Editing a nanobody against Mediator subunit 31

The target is Mediator of RNA polymerase II transcription subunit 31: MAAAVAMETDDAGNRLRFQLELEFVQCLANPNYLNFLAQRGYFKDKAFVNYLKYLLYWKDPEYAKYLKYPQCLHMLELLQYEHFRKELVNAQCAKFIDEQQILHWQHYSRKRMRLQQALAEQQQQNNTSGK

The starting binder is this nanobody, numbered sequentially along its chain: EVQLVESGGGLVQPGGSLRLSCTASGMDDEVNSLGWYRQAPGNQRELAATILVPGLTAYADSVKGRFTISRDKNTVYLQMNSLKPEDTAVYYCHLQKFYGPPRRPNYWGQGTQVTVSS

All structures and outcomes here are computed predictions, plausible but untested by experiment.

The first candidate is G100T in the binder's CDR3, where the glycine only grazes target Y54. This variant is predicted to bind far more tightly than the starting design and becomes the current lead. The threonine makes no lasting contact, but binder D29 gains a salt bridge to target K46, and binder F98 reaches target N50. The benefit may be indirect, with threonine restraining a flexible loop.

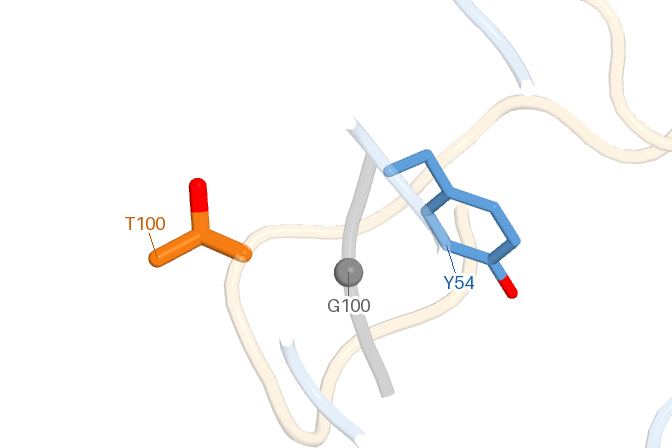
G100T beside target Y54, with the old side chain gray, the new one orange and target residues blue. These views use one predicted model apiece and draw its polar contacts as dashes; the discussion ignores those that don't recur across predictions.

L56F enlarges a CDR2 leucine that rests against target L20 and F24. The model suggests that it greatly hinders recognition. No reliable bound arrangement emerges, so it is only a guess that the rigid ring fits poorly in this setting.

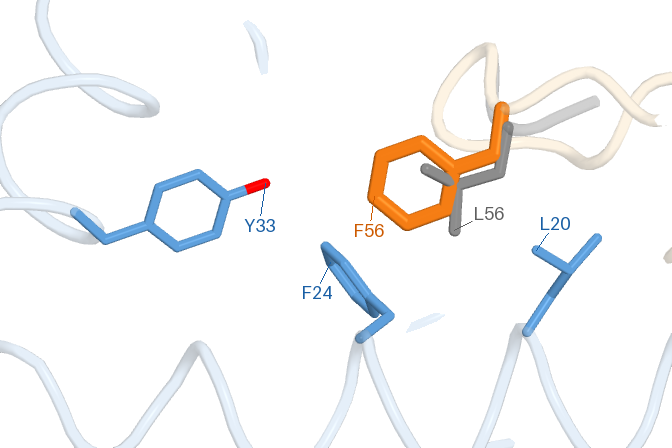
L56F with target L20, F24 and Y33.

P54A trims a CDR2 proline nestled among target F24, F48 and Y51. Against the current lead, the computed outcome is negative for binding. Alanine keeps only F24, which suggests that the proline ring fills this aromatic cluster better.

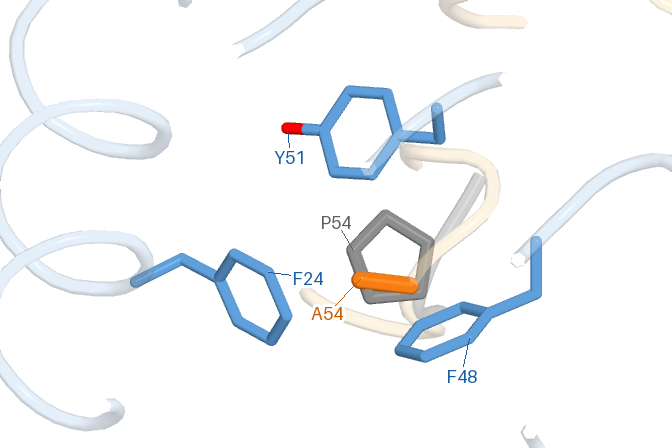
P54A with target F24, F48 and Y51.

A58G removes a CDR2 methyl group that lies against target L20. It is predicted to bind better and joins G100T in the current lead. Glycine merely brushes target L16 and L20, so the gain may reflect less crowding or a freer backbone.

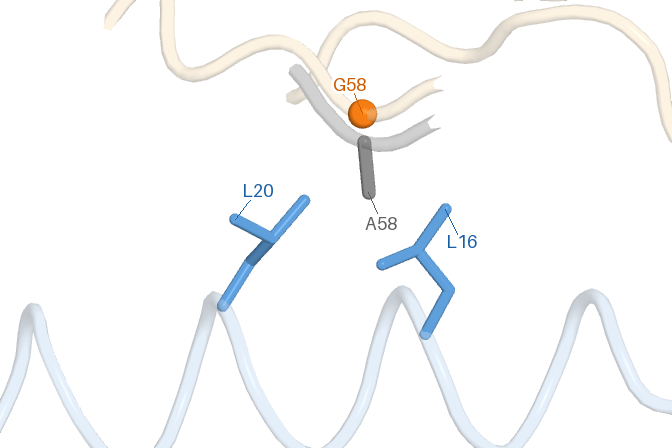
A58G with target L16 and L20.

T57W replaces a CDR2 threonine that hardly reaches target L20. The modelled effect on binding is strongly detrimental. Tryptophan makes no more contact than threonine did, but the binder shifts, and its P54 trades target F24 and Y51 for Y42. Accommodating the bulk probably unseats the loop.

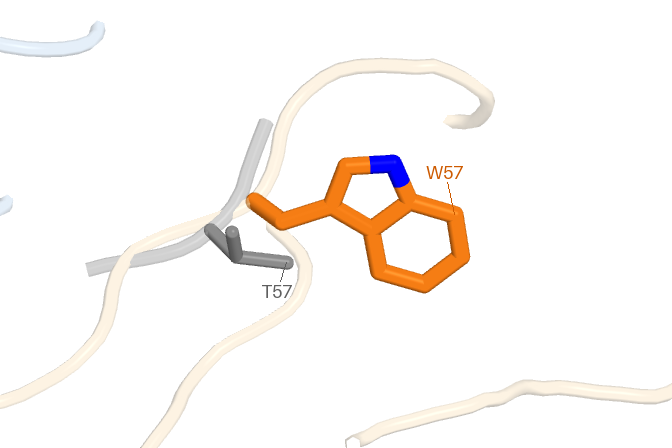
T57W, with no target residue near enough to draw.

S33Q lengthens a CDR1 serine in faint contact with target R17. The edit is expected to make the binder less potent. Glutamine lies against that arginine, which loses its hydrogen bond to binder Y37 and its packing with binder L52, and now sits near the like charge of binder R104. The added contact seems to cost several better ones.

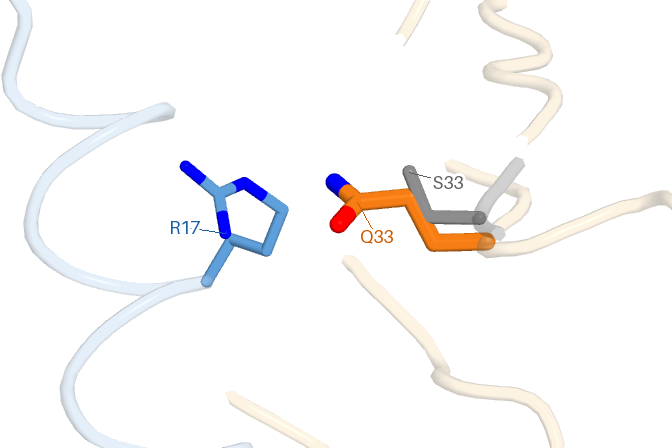
S33Q with target R17.

G58M puts a long side chain where the CDR2 glycine skims target L16 and L20. This variant is predicted to bind far less tightly than the current lead. The model cannot place it with confidence. With glycine also ahead of alanine, the likely reading is that there is little room here.

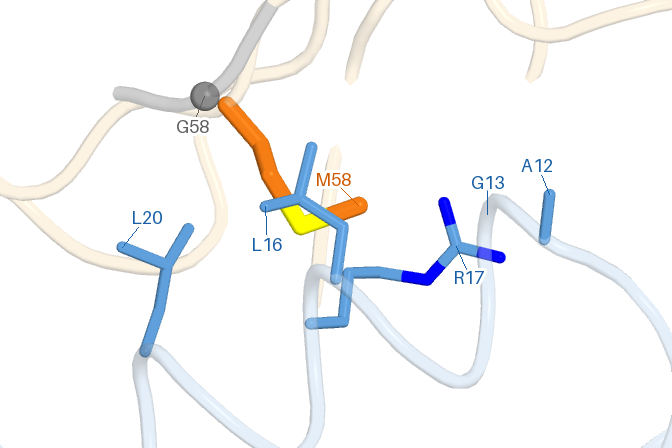
G58M laid onto the earlier design's pose, with target A12, G13, L16, R17 and L20.

R103K swaps a CDR3 arginine that only grazes target E8. The model suggests that recognition is essentially unaffected, and arginine stays. Lysine finds no steady partner, consistent with a peripheral position where either basic residue will do.

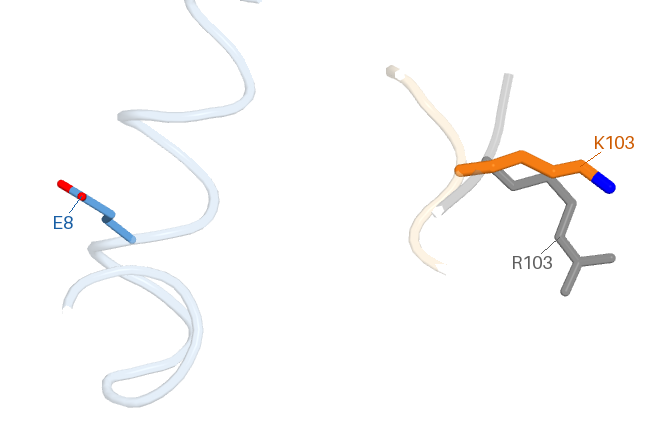
R103K with target E8.

P54K brings a charge to the CDR2 position that meets target F24, F48 and Y51. The computed outcome is strongly negative for binding. No dependable complex results, plausibly because burying a long, charged side chain among these rings is too costly.

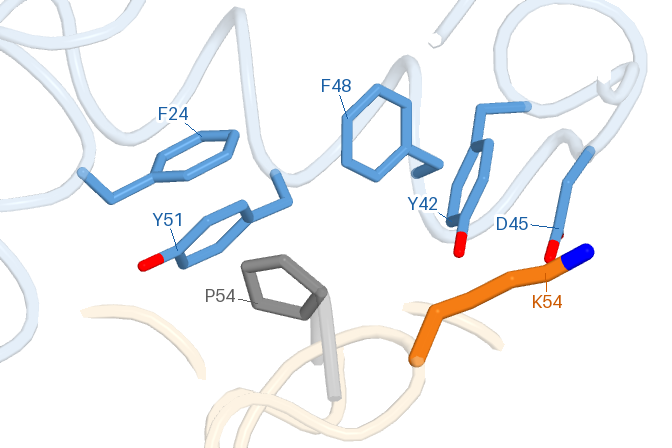
P54K with target F24, Y42, D45, F48 and Y51.

D29M replaces the CDR1 aspartate that lies against target K46 and forms a salt bridge with it. Versus the current lead, it is predicted to bind much worse. There is no trustworthy pose to inspect, but a hydrophobic side chain is probably a poor substitute for an acid beside this lysine.

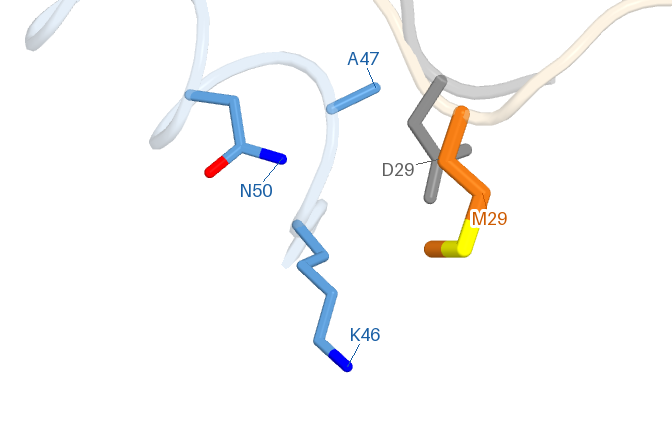
D29M with target K46, A47 and N50.

The next candidate combines L56F and F98I. The CDR2 leucine touches target L20 and F24, while the CDR3 phenylalanine touches target N50, Y51 and Y54. The modelled effect on binding is favorable, and both edits enter the current lead.

Binder F56 now meets target E23 and F24, and binder I98 keeps target N50 and Y54. Binder R104 gains a salt bridge to target E21, while binder D29 exchanges its salt bridge for a backbone hydrogen bond to target N50. Binder Q96 loses its hydrogen bonds to target N14 and R17. L56F fared badly alone, but that was before A58G, and F98I is never tested separately, so neither edit can take the credit. The ring's fit may depend on how the rest of the binder settles.

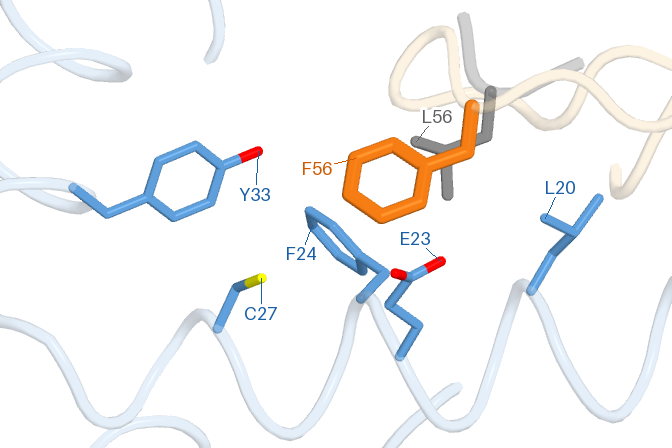
L56F in the paired candidate, with target L20, E23, F24, C27 and Y33.

P54A returns on this new background, where the proline still contacts target F24, F48 and Y51. It is expected to leave the binder about as potent as before, and proline is retained. Alanine now holds both F24 and Y51, and binder F56 and Y99 pick up target C27 and Y54, respectively. These contacts may offset binder R104 losing its salt bridge to target E21 and hydrogen bond to target Y54.

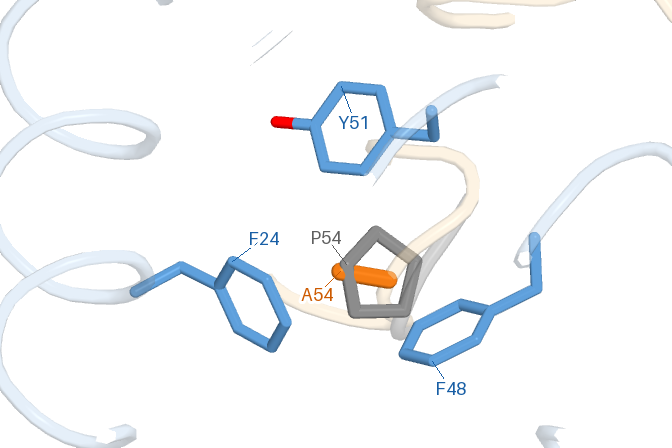
P54A with target F24, F48 and Y51.

R104Y replaces the CDR3 arginine that pairs with target E21, hydrogen bonds to target Y54 and Y57, and leans on Y54. This variant is predicted to bind far less tightly than the current lead. Tyrosine preserves only the packing, so arginine's charge and hydrogen bonding appear to be what matter.

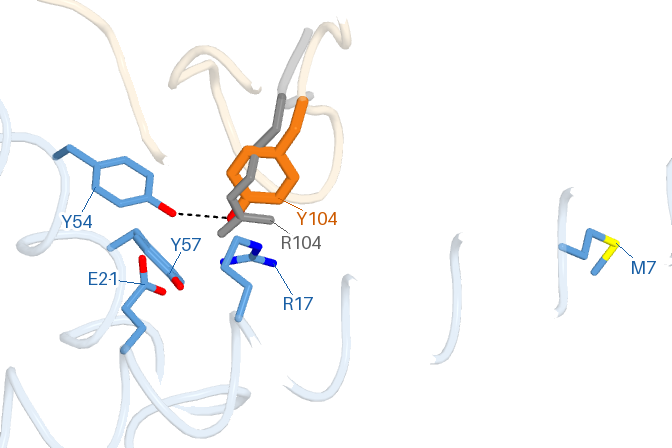
R104Y with target M7, R17, E21, Y54 and Y57.

T50V exchanges a hydroxyl for a methyl on a CDR2 residue touching target L16. The model suggests little change in recognition, and threonine stays. Valine contacts target L16 and R17, implying that the compact, branched shape counts for more than the hydroxyl.

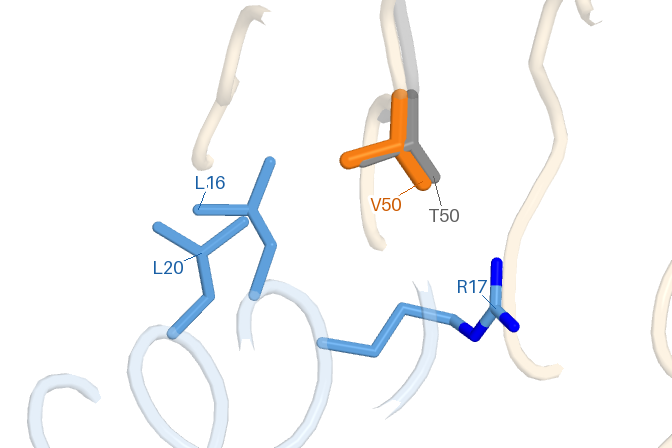
T50V with target L16, R17 and L20.

P54A and R104Y are then tried together, altering both the proline against target F24, F48 and Y51 and the arginine linked to target E21, Y54 and Y57. The computed outcome is strongly negative for binding. Alanine keeps all of its aromatic neighbors, whereas tyrosine again only rests on target Y54. Given the single edits on this background, R104Y is the likely cause.

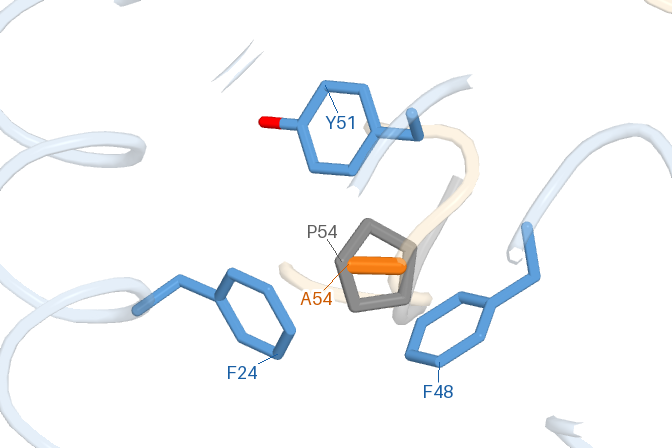
P54A in the paired candidate, with target F24, F48 and Y51.

T50N puts an amide in place of the CDR2 threonine that touches target L16. Versus the current lead, it is predicted to bind much worse. The asparagine contacts target R17 instead, and binder R104 loses its salt bridge to target E21. P54A alone loses that bridge without penalty, so a more polar, differently shaped side chain beside target L16 seems the better explanation.

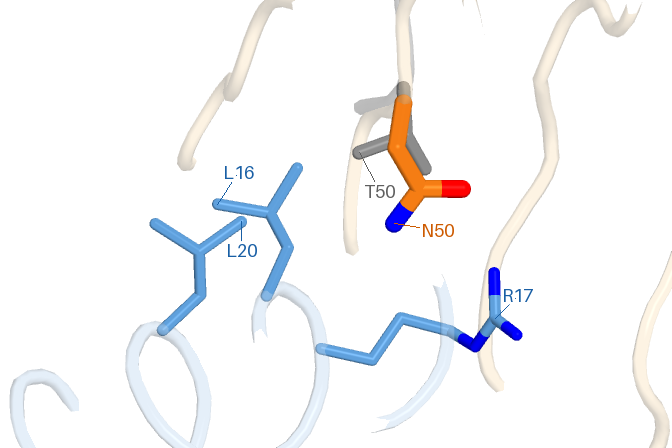
T50N with target L16, R17 and L20.

The best design overall carries A58G, L56F, F98I and G100T. Its interface is confidently modelled, and it is predicted to bind far better than the start: EVQLVESGGGLVQPGGSLRLSCTASGMDDEVNSLGWYRQAPGNQRELAATILVPGFTGYADSVKGRFTISRDKNTVYLQMNSLKPEDTAVYYCHLQKIYTPPRRPNYWGQGTQVTVSS

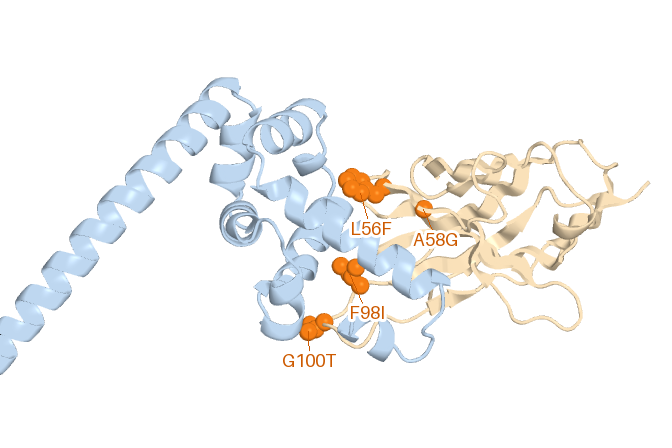
The final complex, with the target pale blue, the binder pale orange and side chains that differ from the start as orange spheres.

The predictions favor a binder that covers the target's helices with a closely fitted hydrophobic CDR2. Binder L52 lies along target R17, L20 and E21, while binder V53, P54 and F56 together cover target F24, F48 and Y51. Proline is the safest choice at binder position 54, with alanine tolerated in one background, and F56 is supported only alongside G58 and I98. Binder position 50 suits threonine or valine, 58 does best as glycine, and 100 prefers threonine to glycine despite making no steady contact.

Around that patch, the predictions favor polar partners: binder R104 for target E21, Y54 and Y57, binder D29 near target K46 and N50, and the binder's framework Y37 for target R17. They argue against bulk at binder positions 33, 57 and 58, lysine at 54, asparagine at 50, and trading the charged residues at 29 and 104 for largely hydrophobic ones.